User: The target is a RelE/ParE family toxin from a Cellvibrio type II toxin-antitoxin system: MMATFYFTEQAEKDLEAIIDFTVQRWGAAQSHNYIDDLEVLAQILADNPLLGAEREELSQGLRSFPYQSHLLFYVLQKDGITIVRVLHTSVDVVRYF

The starting binder is a nanobody: QVQLQESGGGLVQAGGSLRLSCAASGSISRLRVTGWYRQAPGKLRELVAAITRNDLEIYADSVKGRFTISRDNAKNTVYLQMNSLKAEDTAVYYCNAIRRIGGRLYSYWGQGTQVTVSS

A model of the two together, with the target as the first chain:
Amino acid sequence: MMATFYFTEQAEKDLEAIIDFTVQRWGAAQSHNYIDDLEVLAQILADNPLLGAEREELSQGLRSFPYQSHLLFYVLQKDGITIVRVLHTSVDVVRYF
Amino acid sequence: QVQLQESGGGLVQAGGSLRLSCAASGSISRLRVTGWYRQAPGKLRELVAAITRNDLEIYADSVKGRFTISRDNAKNTVYLQMNSLKAEDTAVYYCNAIRRIGGRLYSYWGQGTQVTVSS
């Protein structure tokens, strides 16, 4: 039995930008590998929601988990998680919360 | 249908090392992710480590720097090298694998192997 993960509209926009960059720089095959691994990670986080670091200083109930050069930000749901942002590790994350 | 067989568990002193093996029936390269979970008495089963088919490694914070997951596709085997073992690592360790067939995900589990860390 597997928990569910969702992406907010803003997280989807974050991903579209990353995918567009990845395709331009490394081609479609690398973009597919990135997306495939992201889906695996999202599922693992949905099934193990306490895995990410608590980010209460940014927002109540927020957690983050690193993925490549980005951080996945998510909140717990009744039966999984919702990924709210996917931000590059170099950004000042306070600006986004 | 994937069958998983763990081995390598046992009794070890704190600070010691063990290597767990998980042999899969059929090609491990078809599995999206393989990994290890553990369950101590009275606790929920928790992720220890996982490795994707693209070699992305995922670790629980409690084991980072001490445990290393690896995969040998030729042997259809996933390994968990456990170093600097602590009493809190005592648990039954389960191999897990996820396969996507069409649009559905299928999860497979081994029978478990006991790891006991004594002080």
């Amino acid at each position: 039995m597997m928990a569910t993960f969702y992406f907010t509209e803003q997280a989807e926009k974050d991903l579209e930008a990353i995918i567009d960059f990845t395709v331009q720089r490394w081609g479609a095959a690398q973009s597919h590998n990135y997306i495939d691994d992201l889906e695996v990670l999202a599922q693992i986080l949905a099934d193990n929601p306490l895995l990410g670091a608590e980010r209460e200083e940014l927002s109540q109930g927020l957690r983050s988990f690193p993925y490549q050069s980005h951080l996945l930000f998510y909140v717990l749901q009744k039966d999984g998680i919702t990924i709210v942002r996917v931000l590059h590790t170099s950004v000042d994350v306070v600006r986004y919360f | 249908q994937v069958q998983l067989q763990e081995s390598g568990g046992g009794l070890v002193q704190a600070g010691g090392s063990l290597r767990l093996s998980c042999a899969a029936s059929g090609s491990i390269s078809r599995l999206r992710v393989t990994g290890w979970y553990r369950q101590a008495p009275g606790k929920l089963r928790e992720l220890v480590a996982a490795i994707t088919r693209n070699d992305l490694e995922i670790y629980a914070d409690s084991v980072k720097g001490r445990f290393t997951i690896s995969r040998d596709n030729a042997k259809n085997t996933v390994y968990l090298q456990m170093n600097s073992l602590k009493a809190e690592d005592t648990a039954v360790y389960y191999c897990n694998a996820i396969r996507r067939i069409g649009g559905r995900l299928y999860s497979y589990w081994g029978q478990g192997t006991q790891v006991t860390v004594s002080s």

Where does it sit?

Model: On a target helix bearing acidic D36, D37 and E39 and hydrophobic V40, L41 and I44, beside a strand carrying F65 and Y67. Numbering is sequential along each chain, not an antibody scheme. All structures and binding changes here are predicted, not measured.

User: In the binder's CDR2, T52 hydrogen-bonds to target D37 and touches V40, while L56 touches target D37 and Y67. With T52→S and L56→F, would binding suffer?

Model: No, predicted binding improves, making this candidate the incumbent, the best so far. S52 keeps only the hydrogen bond, while F56 adds target L41. The ring may fill that hydrophobic patch better, though neither mutation is tested alone.

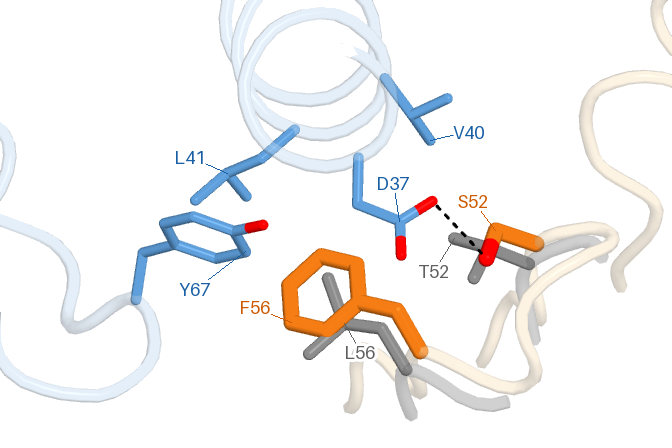
T52→S and L56→F (old side chains gray, new orange) with target D37, V40, L41 and Y67 (blue). Only one of the repeated predictions is pictured each time, with dashes for its possible hydrogen bonds; the text follows the consensus of the predictions, so the two can differ.

User: CDR1's R32 forms salt bridges with target D36 and E39; CDR3's R100 grazes E39. Rate R32→N with R100→K: helps, hurts, or neutral?

Model: Neutral in prediction, so the incumbent stays. The binder shifts, N32 retains contact with target V40, and K100 takes over both salt bridges, perhaps compensating.

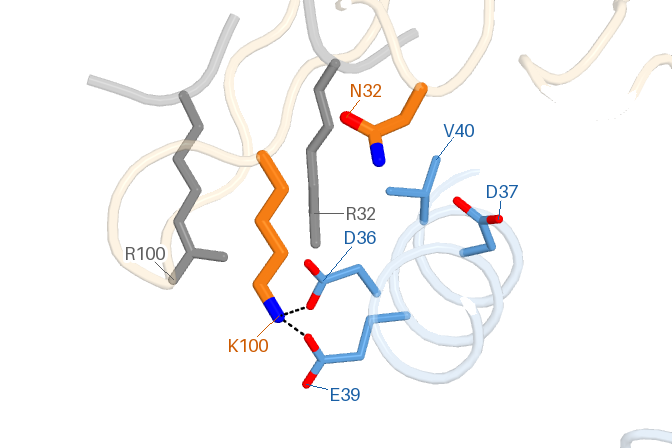
R32→N and R100→K with target D36, D37, E39 and V40.

User: CDR1's V33 rests on target V40, and CDR3's Y106 brushes target M2. What do V33→G and Y106→H do to binding?

Model: They strengthen predicted binding, and both carry forward. G33 and H106 only skim those same partners, while binder R32 packs against target D36, and R100 and L105 against target E39. Removing valine may let neighboring loops settle.

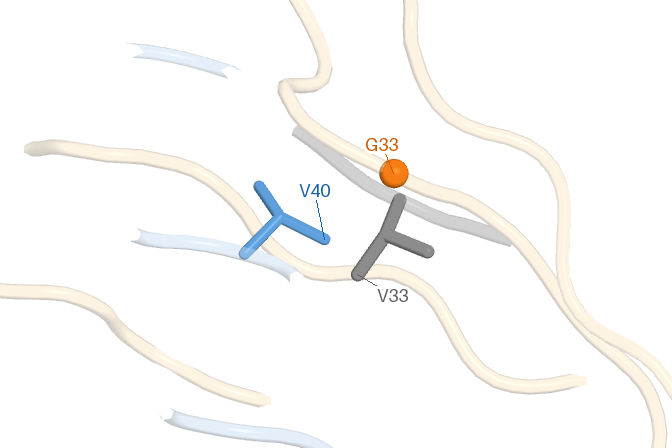
V33→G with target V40.

User: CDR2's N54 touches target N33 and hydrogen-bonds to D37; F56 contacts target L41 and Y67. Is N54→P with F56→Y worth synthesizing for tighter binding?

Model: No, it is predicted to bind far worse. Y56 adds a hydrogen bond to target P66's backbone, but P54 loses its contacts, and salt bridges to target D36 and E39 disappear. Proline may distort the loop.

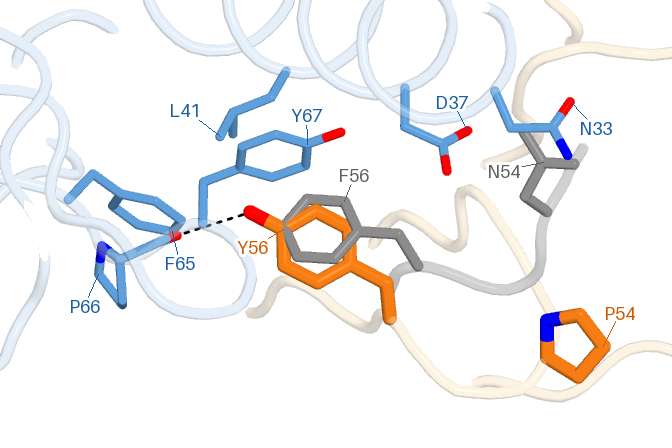
N54→P and F56→Y with target N33, D37, L41, P66 and Y67.

User: Binder F56 lies against target L41 and Y67, and CDR3's I98 grazes target V40 and I44. Would F56→I with I98→P harm binding?

Model: Yes, the predicted loss is large. No reliable pose emerges, so contacts cannot explain it.

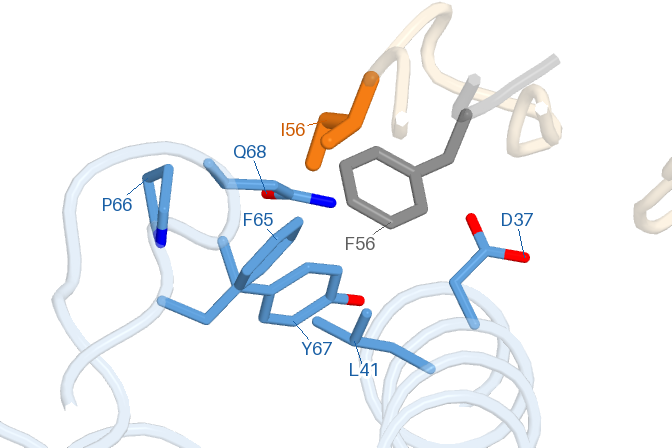
F56→I with target L41, F65 and Y67.

User: Binder R32 pairs with target D36 and E39, while CDR3's R99 has no stable partner. How do R32→Q and R99→K rate?

Model: Neutral, as modelled. Q32 touches only target V40, and K99 remains unengaged, suggesting that R32's salt bridges are dispensable.

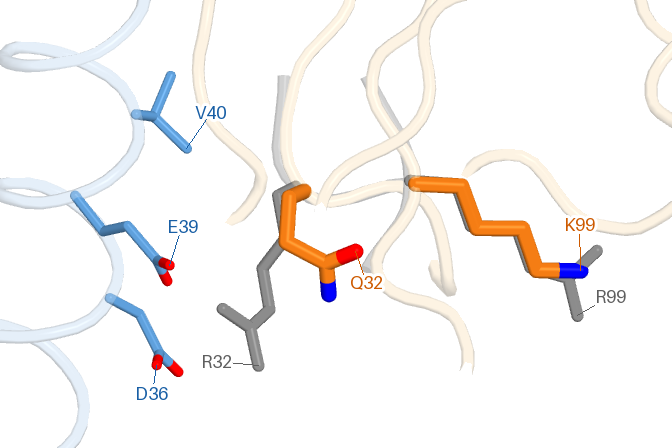
R32→Q and R99→K with target D36, E39 and V40.

User: Binder S52 hydrogen-bonds to target D37, and I98 skims target V40 and I44. What do S52→T and I98→L do?

Model: They strengthen computed binding, giving a new incumbent. T52 keeps the bond and packs against target D37 and V40, while binder F56 gains target F65. L98 hardly reaches the target, so threonine's restored methyl is a plausible but unisolated cause.

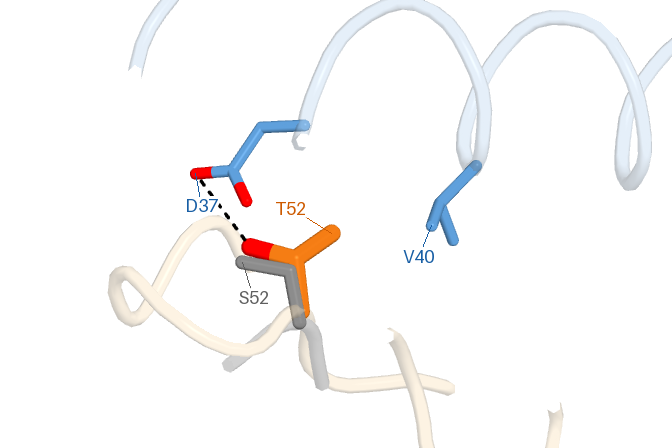
S52→T with target D37 and V40.

User: In CDR3, L105 contacts target E39 and Q43, and S107 contacts target M2. Is L105→F with S107→Q worth making?

Model: Probably not; predicted binding looks unchanged. F105 adds target M2 and V40, and Q107 keeps M2. Broader contact need not mean a better candidate.

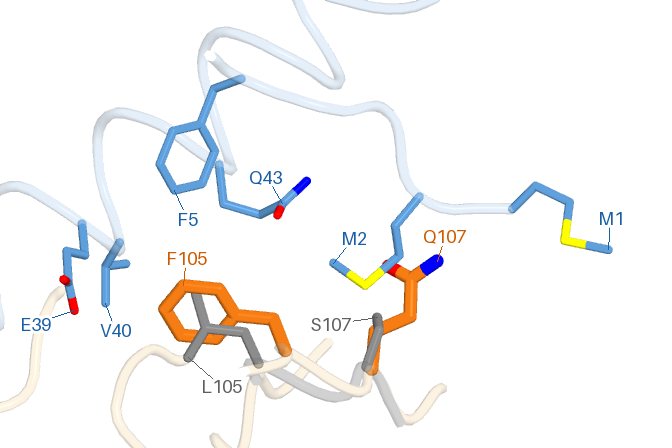
L105→F and S107→Q with target M2, E39, V40 and Q43.

User: Binder N54 hydrogen-bonds to target D37 through both side chain and backbone, and neighboring D55 just brushes it. Would binding suffer with N54→G and D55→G?

Model: No, it is expected to hold steady. G54 keeps the backbone bond, and binder R53 regains a salt bridge with target D36. The asparagine side chain appears replaceable.

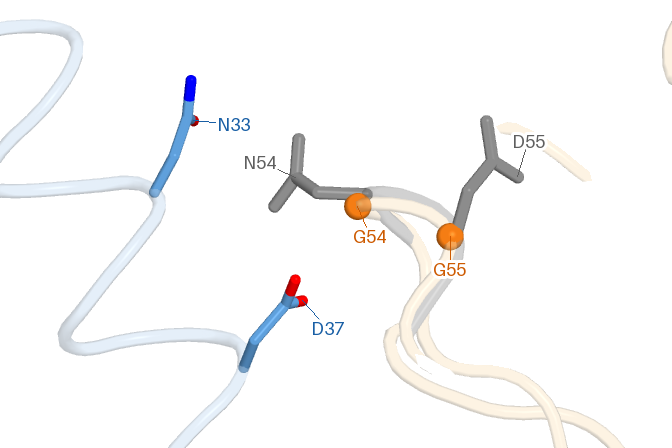
N54→G and D55→G with target N33 and D37.

User: Binder G33 grazes target V40, and S107 touches target M2. Do G33→P and S107→R help, hurt, or neither?

Model: They hurt predicted binding badly. R107 gains a salt bridge with target D47, but P33 has no lasting contact and binder R32 loses both bridges. Since those seem dispensable elsewhere, proline reshaping CDR1 may matter more.

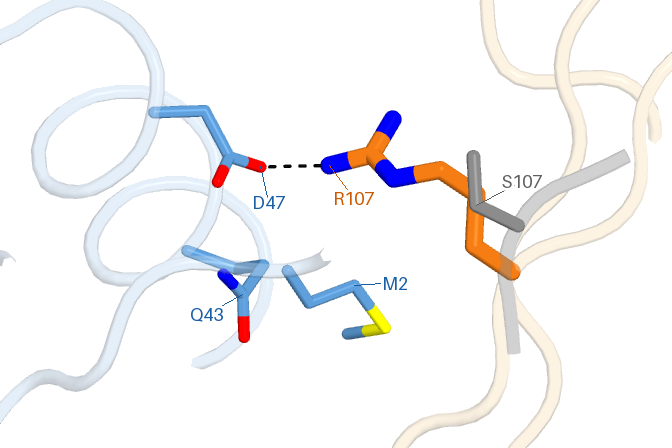
S107→R with target M2, Q43 and D47.

User: Binder N54 contacts target N33 and D37, and D55 skims the latter. What do N54→Y and D55→S do?

Model: Nothing notable; modelled binding holds. Y54 hydrogen-bonds to target N33 and keeps the backbone bond to D37, while S55 stays marginal. Position 54 apparently has room for a ring.

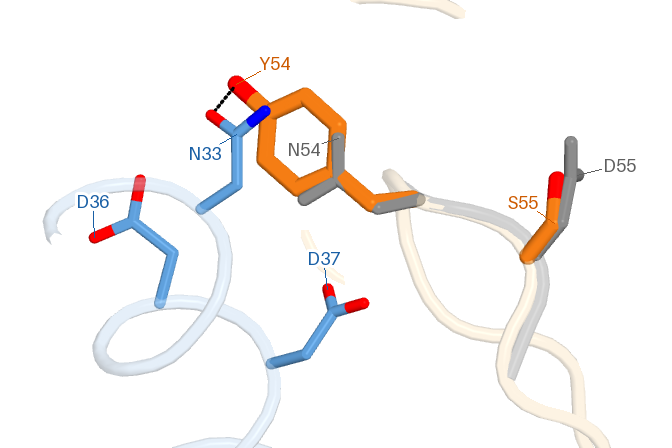
N54→Y and D55→S with target N33, D36 and D37.

User: Binder R32 bridges to target D36 and E39, and R100 now also pairs with E39. Is R32→N with R100→K worth synthesizing on this incumbent?

Model: Probably not; computed binding is about the same. N32 gives up its bridges, while K100 keeps the one to target E39, so either positive side chain seems to serve.

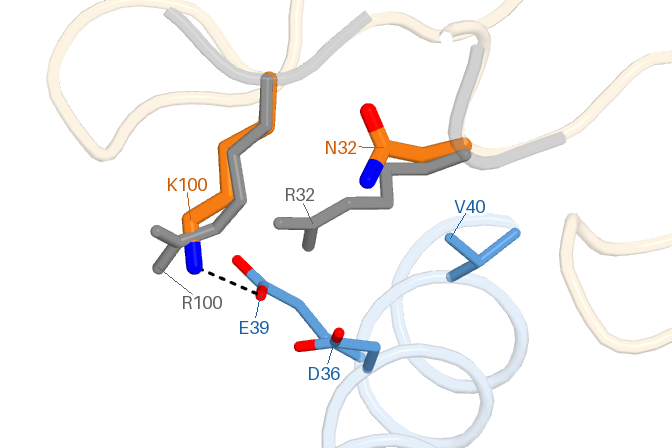
R32→N and R100→K with target D36, E39 and V40.

User: In CDR2, I58 rests on target L41 and I44, and Y59 brushes target L51. Would binding suffer with I58→F and Y59→N?

Model: Yes, predicted binding weakens. F58 adds target F65, but N59 disengages and binder F56 loses target L41 and F65. The two rings may compete for one patch.

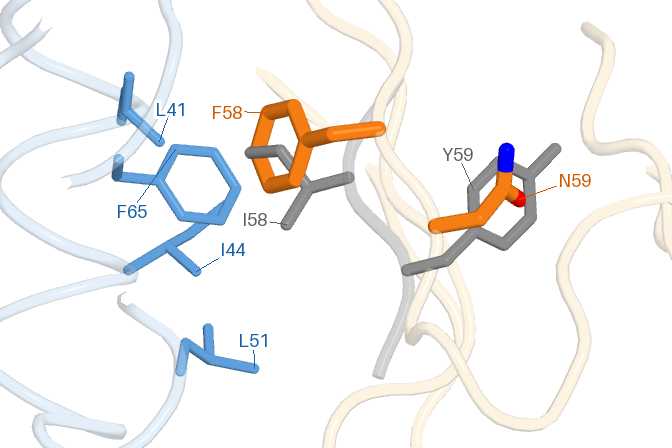
I58→F and Y59→N with target L41, I44, L51 and F65.

User: Binder R32 pairs with target D36 and E39, and S107 meets target M2. How would you rate R32→Q with S107→T?

Model: Neutral, by prediction. Q32 touches target V40 and T107 keeps M2. Binder R100 picks up target D36, possibly offsetting the lost bridges.

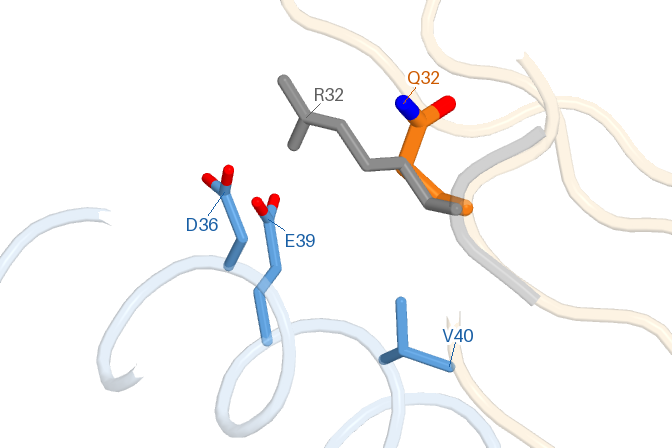
R32→Q with target D36, E39 and V40.

User: Binder G33 and Y59 lightly touch target V40 and L51, respectively. What do G33→T and Y59→F do?

Model: They sharply weaken predicted binding. F59 stays marginal. T33 presses on target V40, while binder T52 loses that contact and N54 loses its backbone bond to target D37. A side chain at 33 may displace CDR2.

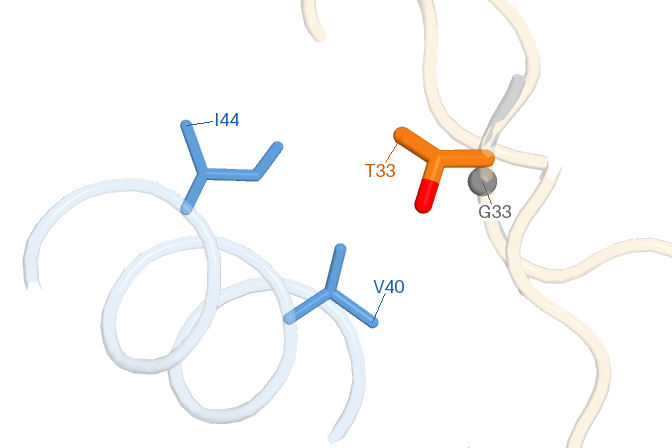
G33→T with target V40 and I44.

User: Binder T52 fits against target D37 and V40, and S107 against target M2. Is T52→Y with S107→F worth making?

Model: No, expected binding is far worse, with no trustworthy pose to inspect. Tyrosine may be too large for threonine's space, but F107 could also contribute.

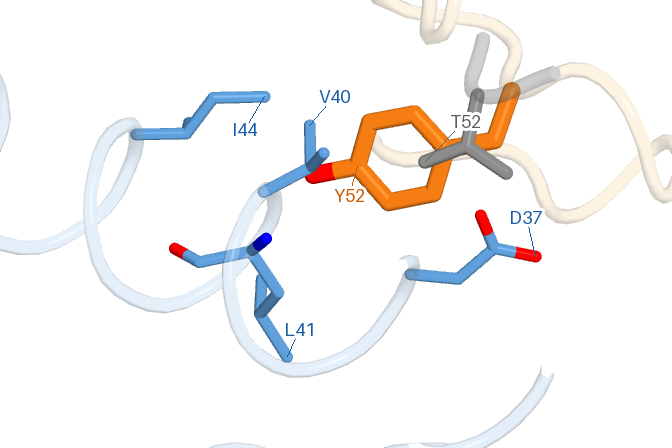
T52→Y with target D37, V40, L41 and I44.

User: Binder G33 skims target V40, while T52 packs there and hydrogen-bonds to target D37. Would G33→V with T52→S cost binding?

Model: Yes, modelled binding suffers. V33 contacts target V40 and S52 keeps only its hydrogen bond, while binder N54's backbone bond is lost. This resembles the T33 candidate, although the missing methyl at 52 may also count.

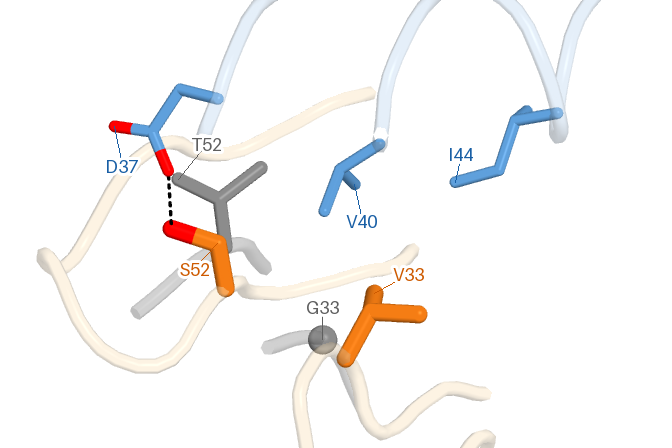
G33→V and T52→S with target D37, V40 and I44.

User: Which candidate is best overall?

Model: The incumbent carrying V33→G, L56→F, I98→L and Y106→H, with a confidently modelled interface and far better predicted binding than the start: QVQLQESGGGLVQAGGSLRLSCAASGSISRLRGTGWYRQAPGKLRELVAAITRNDFEIYADSVKGRFTISRDNAKNTVYLQMNSLKAEDTAVYYCNALRRIGGRLHSYWGQGTQVTVSS

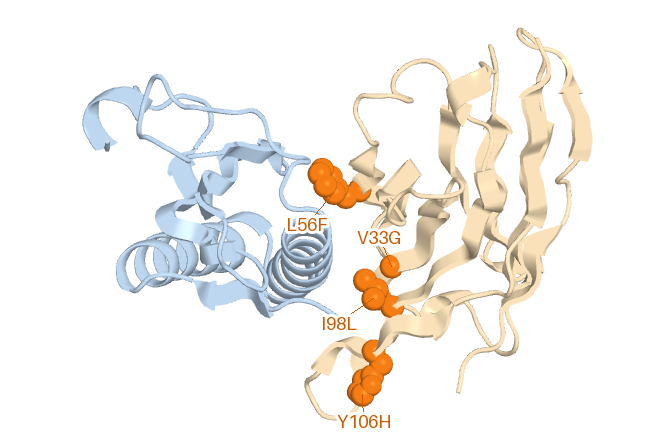
The final complex, with the target pale blue, the binder pale orange and the changed side chains as orange spheres.

User: What does this target want from a binder?

Model: The mutations come in pairs, so individual roles are inferred. The predictions favor a closely fitted CDR2: small, hydroxyl-bearing T52 against target D37 and V40, aromatic F56 on target L41, F65 and Y67, and aliphatic I58 on target L41 and I44. Glycine at binder position 33 seems to leave room for that fit.

Around this core, framework Y37 and L47 hold target N48 and L51, and a positive residue at binder position 100 pairs with target E39. Binder positions 32, 54, 55 and 105 tolerate some variety without predicted gain.

The predictions disfavor candidates with a side chain at 33, a ring at 52 or 58, a replacement for F56 or Y59, or proline at 33, 54 or 98.